A nanobody for an Ignicoccus ArsR family transcriptional regulator

Target sequence: MGTDKTRTWRSRPLAFMIYNLITAKGSVKLSELQESLSYVPPFKDAGISKTELLKALMYLELNGLVHVRRDRSDYIITLLEKAPSQS

Starting nanobody sequence: QVQLQESGGGLVQAGGSLRLSCAASAAPGIRLNMGWYRQAPGKERAAAAAATFERITGAADSVKGRFTISRDNAKNTVYLQMNSLKPEDTAVYYCAAADPGDFDSLYWGQGTQVTVSS

Predicted starting complex, target first:
């Protein structure tokens, strides 16, 4: 029927995890983000590639949620103000 | 499923201009956020400009004032007007799209080569 008891709770999309971290801090460097994620169980053993991290950031960029800028050998990711909302 | 079709790339002299177009073949009413990324040889793919369905969100600092993104929402089409081109703008330019209603959706075009000769 409609209840799927075999449904597994997949790890949340990487973009969602990144967004939550950024909203908590306001801005982060890519190296800091990669380090913070390295303690999360799905990535602790397997690691997380810079390529996968950048793909997730591109999703957030396209959705207008973050701005990504180059800072020498790193990237700085800052939270963009979302579309207007009530306070 | 979303497919992106790019056009407008090519060879141009420094100081020249090009206009890239990217049309999305998606069902009517789908609100795609779209943008342009570029990848030069030996470098990582990086944003050039982006726009949500509702507003322009900006251009990268390295191209600000030279590149302008615009879009035609009725056609799910985004444009990149590139002016005052420099040899360092030489790259493959990729159209990208995301559906904000579909987590981790990220669609890419095949890329179009832009070559700026000095």
């Amino acid at each position: 029927m409609g209840t799927d008891k075999t449904r597994t709770w997949r790890s949340r999309p990487l973009a969602f995890m990144i967004y939550n971290l950024i909203t908590a801090k306001g801005s982060v460097k890519l190296s800091e983000l990669q380090e913070s994620l390295s303690y999360v169980p799905p990535f602790k053993d397997a690691g997380i590639s810079k390529t996968e991290l950048l793909k997730a950031l591109m999703y957030l960029e396209l959705n207008g949620l973050v701005h990504v800028r180059r800072d020498r050998s790193d990237y700085i990711i800052t939270l963009l103000e979302k579309a207007p909302s009530q306070s | 499923q979303v497919q992106l079709q790019e056009s407008g790339g090519g060879l141009v002299q420094a100081g020249g201009s090009l206009r890239l177009s990217c049309a999305a073949s998606a069902a009517p009413g789908i609100r795609l956020n779209m943008g342009w990324y570029r990848q030069a040889p030996g470098k990582e793919r990086a944003a050039a400009a982006a726009a949500t369905f509702e507003r322009i969100t900006g251009a990268a600092d390295s191209v600000k004032g030279r590149f302008t993104i615009s879009r035609d929402n009725a056609k799910n089409t985004v444009y990149l007007q590139m002016n005052s081109l420099k040899p360092e703008d030489t790259a493959v330019y990729y159209c990208a799209a995301a559906d904000p209603g579909d987590f981790d959706s990220l669609y890419w075009g095949q890329g179009t080569q832009v070559t700026v000769s000095s």

The site centers on a target helix bearing Lys55, Met58, Tyr59, Glu61, Leu62 and Asn63. The binder covers it with framework residues Tyr37 and Trp108 and its CDR loops, while CDR3 also reaches the target's Pro13. Numbering is sequential along each chain.

All structures and binding effects here are model predictions, and experiments might show otherwise. Each trial is compared with the baseline, the best design so far.

Which direction does predicted binding move with A97Y/A98Y? Sharply downward. In CDR3, Ala97 grazes the target's Leu62, and Ala98 rests against Tyr59 and Leu62. The variant cannot be placed reliably, perhaps because two aromatic rings overfill space that suits methyl groups.

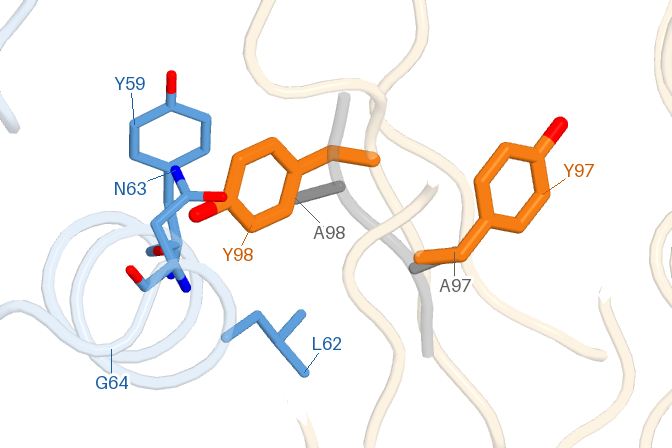
A97Y/A98Y laid onto the earlier pose near target Tyr59 and Leu62, with old side chains gray, new ones orange and target residues blue. Each close-up shows one of several predicted models, with close polar atoms joined by dashes; some don't hold up in repeat predictions, and the text doesn't count them.

What's the predicted verdict on N33T/R55T? Strongly unfavorable. Asn33 in CDR1 touches the target's Leu62 and hydrogen-bonds to its Asn63, while Arg55 in CDR2 only brushes target Glu81. No dependable pose emerges. Threonine may be too short to keep the bond, though either mutation could be responsible.

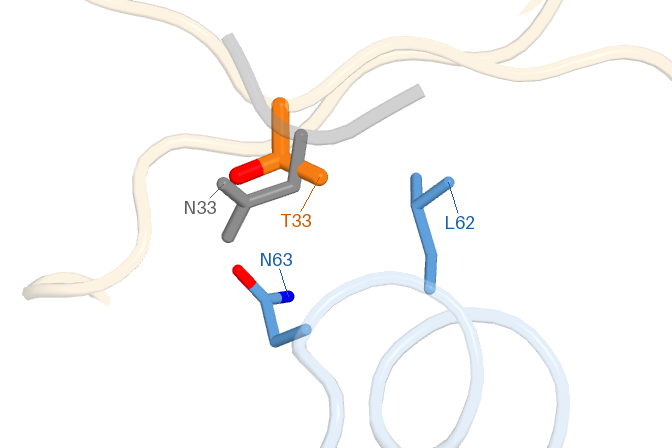
N33T beside target Leu62 and Asn63.

Is F103D/L106V likely to strengthen binding? No, it probably weakens it. In CDR3, position 103 trades contact with the target's Pro13 for a salt bridge to Arg12, and position 106 moves from target Lys55 to Tyr59 and Leu62. An exposed salt bridge may be poor compensation for an aromatic ring.

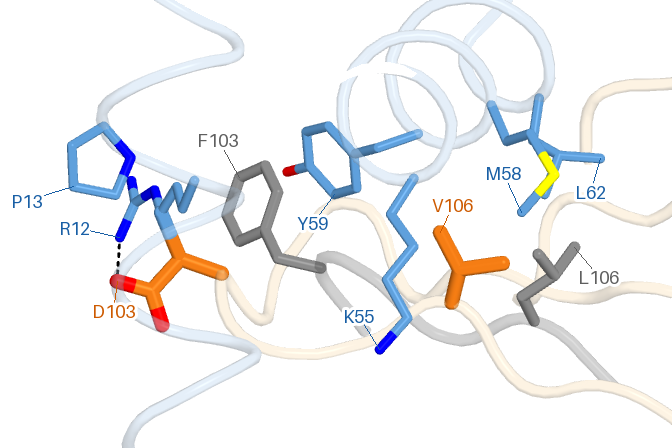
F103D/L106V with target Arg12, Pro13, Lys55, Tyr59 and Leu62.

If you tried A50R/G58R, what outcome would you anticipate? A predicted improvement. These CDR2 positions previously offer only a faint contact between Ala50 and the target's Glu61. Now Arg50 hydrogen-bonds to the Glu61 backbone and lies against Leu62, while Arg58 bonds to target His67. The longer reach seems to outweigh a lost contact between binder Thr52 and target Asn63. Both mutations enter the baseline.

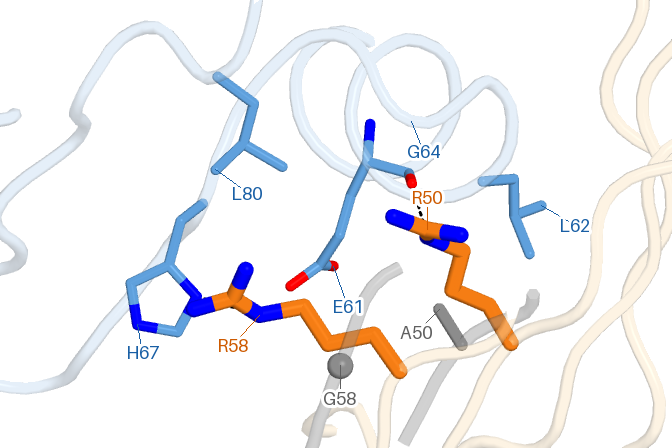
A50R/G58R with target Glu61, Leu62 and His67.

Following R58Y/L106I, how does the binder compare with the baseline? It is predicted to bind comparably. Tyr58 gives up the bond to the target's His67 and meets Gly64 and Leu80, while Ile106 leaves target Lys55 for Met58, Tyr59 and Leu62. The pose shifts, and binder Phe103 loses target Ala15 and Phe16. Gains and losses appear to cancel, and the baseline stays.

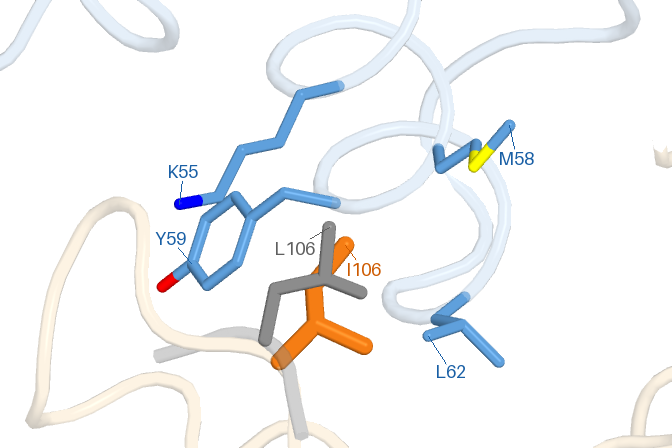
L106I with target Lys55, Met58, Tyr59 and Leu62.

Which way does P100L/D102N move predicted binding? Downward. In CDR3, Pro100 and Asp102 both make backbone hydrogen bonds to the target's Tyr59. Afterward, Leu100 touches target Asn63 and Asn102 only skims Tyr59. Since the lost bonds come from the backbone, an altered loop shape is a plausible cause.

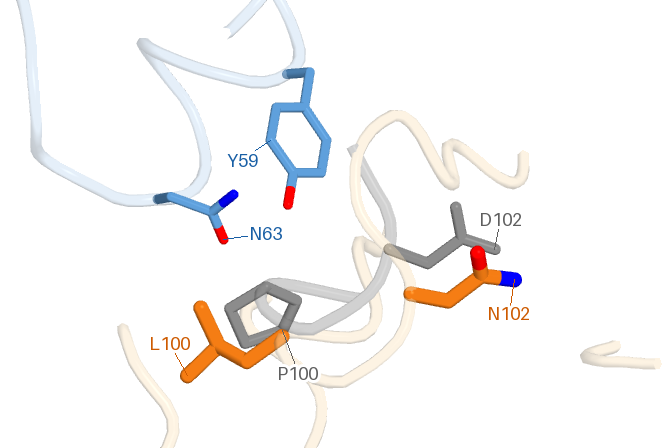
P100L/D102N near target Tyr59 and Asn63.

What's the verdict on F103D alone? Unfavorable, with weaker binding predicted. The baseline's Phe103 covers the target's Pro13, Ala15, Phe16 and Tyr59. Aspartate keeps Pro13 and hydrogen-bonds to Tyr59 but abandons the others, and binder Asp104 loses Pro13. This largely nonpolar patch apparently prefers a ring to a small charged group.

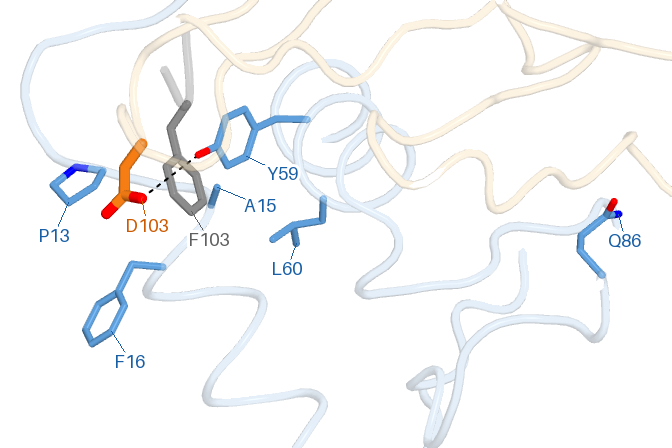
F103D with target Pro13, Ala15, Phe16 and Tyr59.

Is R50H/L106E likely to strengthen binding? No, it probably weakens it greatly. The mutations remove Arg50, which bonds to the target's Glu61 backbone, and Leu106, which leans on target Lys55. Glutamate might be expected to pair with that lysine, but no trustworthy pose results. Putting a charge near the helix's nonpolar face may be costly, though the histidine could also be to blame.

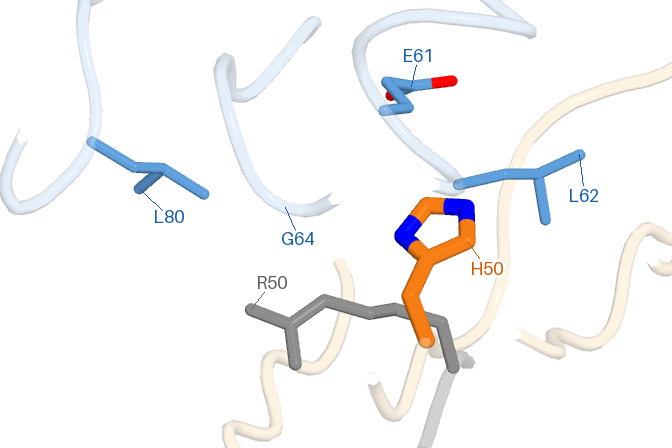
R50H near target Glu61 and Leu62.

What would you anticipate from G35L/R58H? A steep predicted decline. Gly35 in CDR1 sits just within reach of the target's Leu62, and Arg58 bonds to target His67. The variant finds no convincing placement. Leucine may crowd a spot where glycine leaves room, but its effect cannot be separated from that of His58.

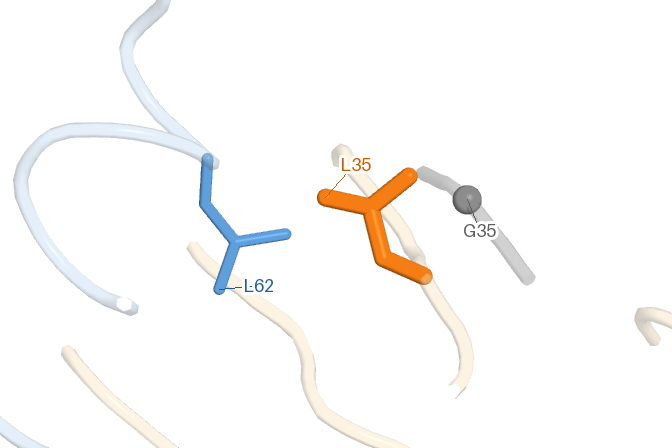
G35L beside target Leu62.

Following N33E/R58V, how does the binder compare? It is predicted to bind far worse. Asn33 and Arg58 hydrogen-bond to the target's Asn63 and His67 respectively, and their replacements yield no reliable complex. Glutamate may be too long for the first bond, and valine's side chain cannot make the second.

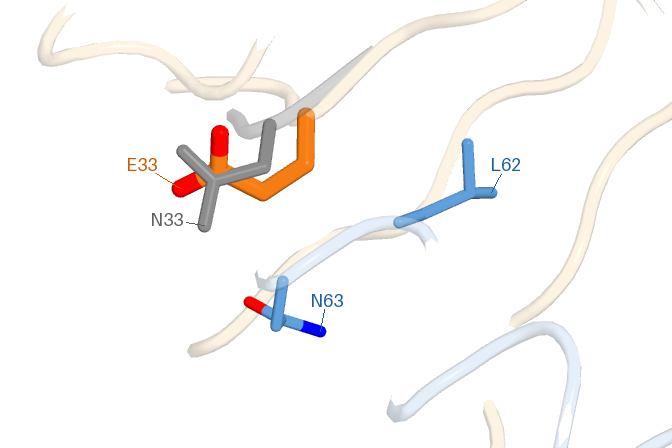
N33E beside target Leu62 and Asn63.

Which direction does predicted binding move with F103W? Upward. Tryptophan keeps phenylalanine's contacts with the target's Pro13, Ala15, Phe16 and Tyr59, and extends to Tyr19, Leu60 and Leu65. Binder Leu106 also gains target Met58, although Asp102 loses its backbone bond to Tyr59. The larger ring seems to fill the hydrophobic patch more completely, and Trp103 joins the baseline.

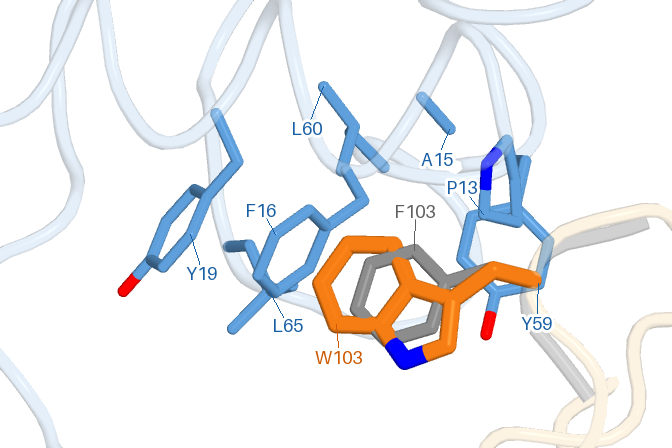
F103W with target Pro13, Ala15, Phe16, Tyr19, Tyr59, Leu60 and Leu65.

What's the predicted verdict on N33D/P100K? Indifferent, with no real change. Aspartate, close to asparagine in shape, keeps the hydrogen bond to the target's Asn63 and also touches Leu62. Lys100 retains the backbone bond to target Tyr59, so proline is not essential for it. Preserving both bonds may explain the tolerance. The baseline is unchanged.

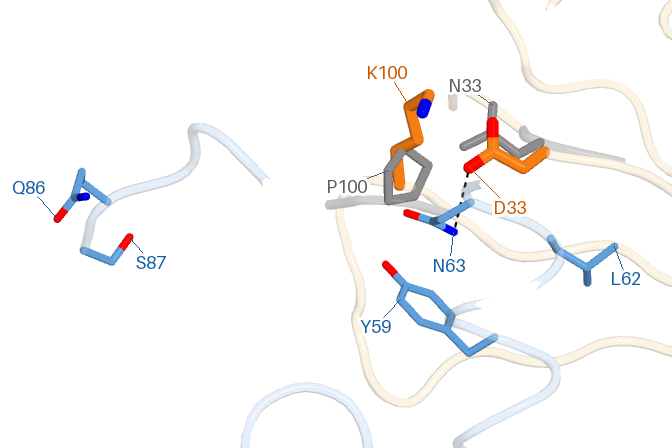
N33D/P100K with target Tyr59, Leu62 and Asn63.

Is A97D/P100I likely to strengthen binding? No, it probably weakens it severely. Ala97 lies at the edge of the target's Leu62, and Pro100 bonds through its backbone to target Tyr59. The variant's position is left uncertain. A charge in tight, nonpolar surroundings could be responsible, as could a branched residue distorting CDR3.

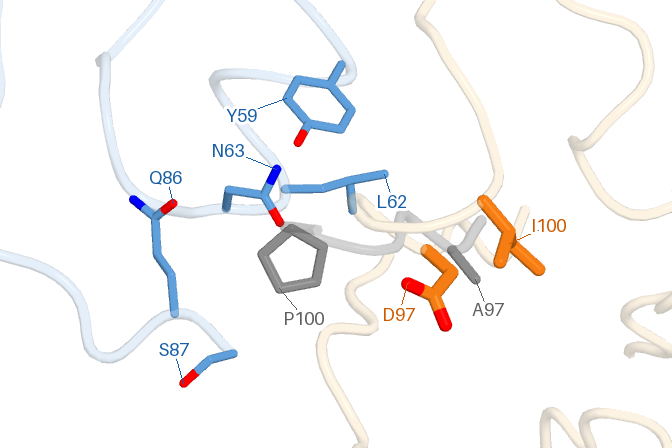
A97D/P100I laid onto the earlier pose near target Tyr59 and Leu62.

If you tried R50F/I56V, what would you expect? An improvement in predicted binding. Phe50 gives up arginine's bond to the target's Glu61 backbone and its contact with Gly64, and lies against Glu61 and Leu62. A ring may suit that leucine better than a charged chain does. Position 56 in CDR2 has no lasting target contact either way, though an indirect contribution is possible. Both mutations are carried forward.

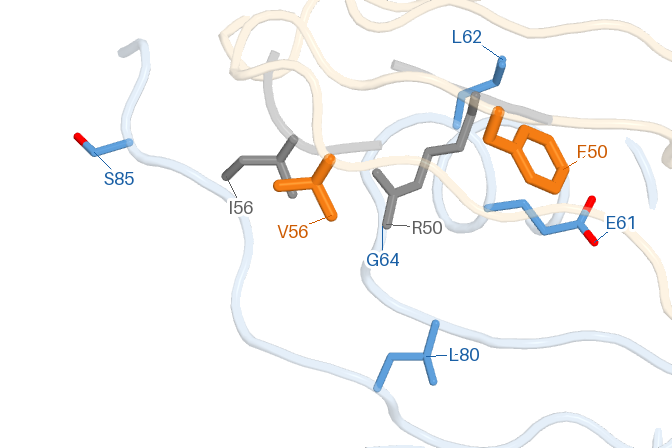
R50F/I56V with target Glu61, Leu62 and Gly64.

Following F50R/W103V, how does the binder compare with the baseline? It is predicted to bind much worse. Arg50 recovers its bond to the target's Glu61 backbone, but Val103 reaches only Pro13 and Tyr59, leaving Ala15, Phe16, Tyr19 and Leu60 behind. Binder Asp104 also loses Pro13. Valine is probably too small for the patch, though the reversion at 50 may add to the loss.

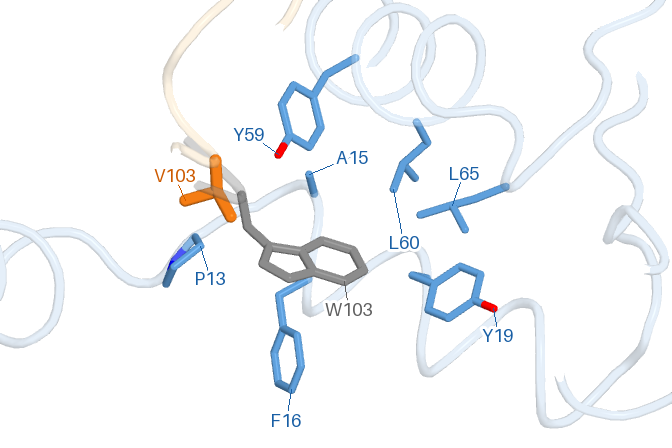
W103V with target Pro13, Ala15, Phe16, Tyr19, Tyr59 and Leu60.

Where does predicted binding go with P28I/D102L? Nowhere; it stays about flat. Position 28 in CDR1 has no persistent contact with either side chain, and 102 only grazes the target's Tyr59 before and after. Binder Asp104 gains bonds to the backbone of target Leu14 and Ala15, while Trp103 loses Leu60. Both mutated positions seem peripheral, and the baseline stands.

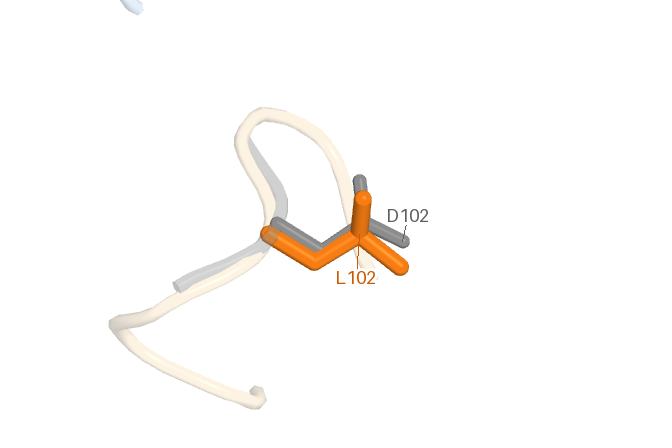
D102L, with no target residue close enough to be drawn.

What's the predicted verdict on N33L? Strongly unfavorable. Leucine touches the target's Leu62 and Asn63 but cannot form asparagine's hydrogen bond. The pose shifts, binder Arg58 loses target His67 and Leu80, and Ala98 loses Leu62. With the sizes so similar, the polar group appears to be what holds the binder in register.

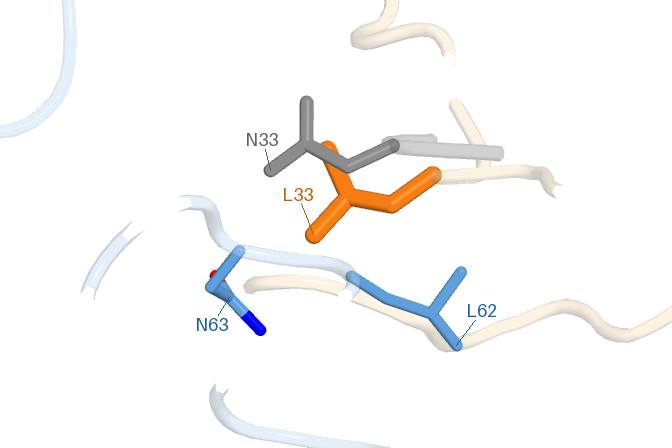
N33L beside target Leu62 and Asn63.

The best design overall is the one produced by R50F/I56V. It differs from the start by A50F/I56V/G58R/F103W and is predicted to bind far better, with a confidently modelled interface.

Final sequence: QVQLQESGGGLVQAGGSLRLSCAASAAPGIRLNMGWYRQAPGKERAAAAFATFERVTRAADSVKGRFTISRDNAKNTVYLQMNSLKPEDTAVYYCAAADPGDWDSLYWGQGTQVTVSS

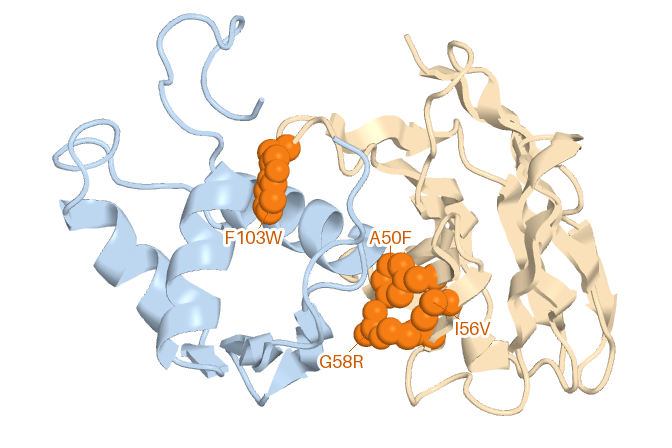
The final complex, with the target pale blue, the binder pale orange and side chains that differ from the start as orange spheres.

So what does this target want from a binder? The predictions favor a large aromatic at binder position 103, with tryptophan the best tried, covering the target's Pro13, Ala15, Phe16, Tyr19, Tyr59 and Leu60. They favor a short hydrogen-bonding side chain at 33, asparagine or apparently aspartate, facing target Asn63. On evidence from paired mutations, they also favor phenylalanine at 50 against target Glu61 and Leu62, and arginine at 58 reaching His67, though tyrosine may serve there.

Around these, the best model keeps binder Ala96 and Ala98 close to target Leu62, the CDR3 backbone bonded to Tyr59, and Leu106 against Lys55 and Met58. In the framework, never varied here, Tyr37 bonds to target Glu61, Trp108 covers Met58, and Glu44 forms salt bridges with Lys50 and Arg70.

The predictions argue most directly against aspartate at binder position 103 and leucine at 33. Less certainly, they discourage a small side chain at 103, bulk at 35, 97 and 98, and negative charge at 97 or 106.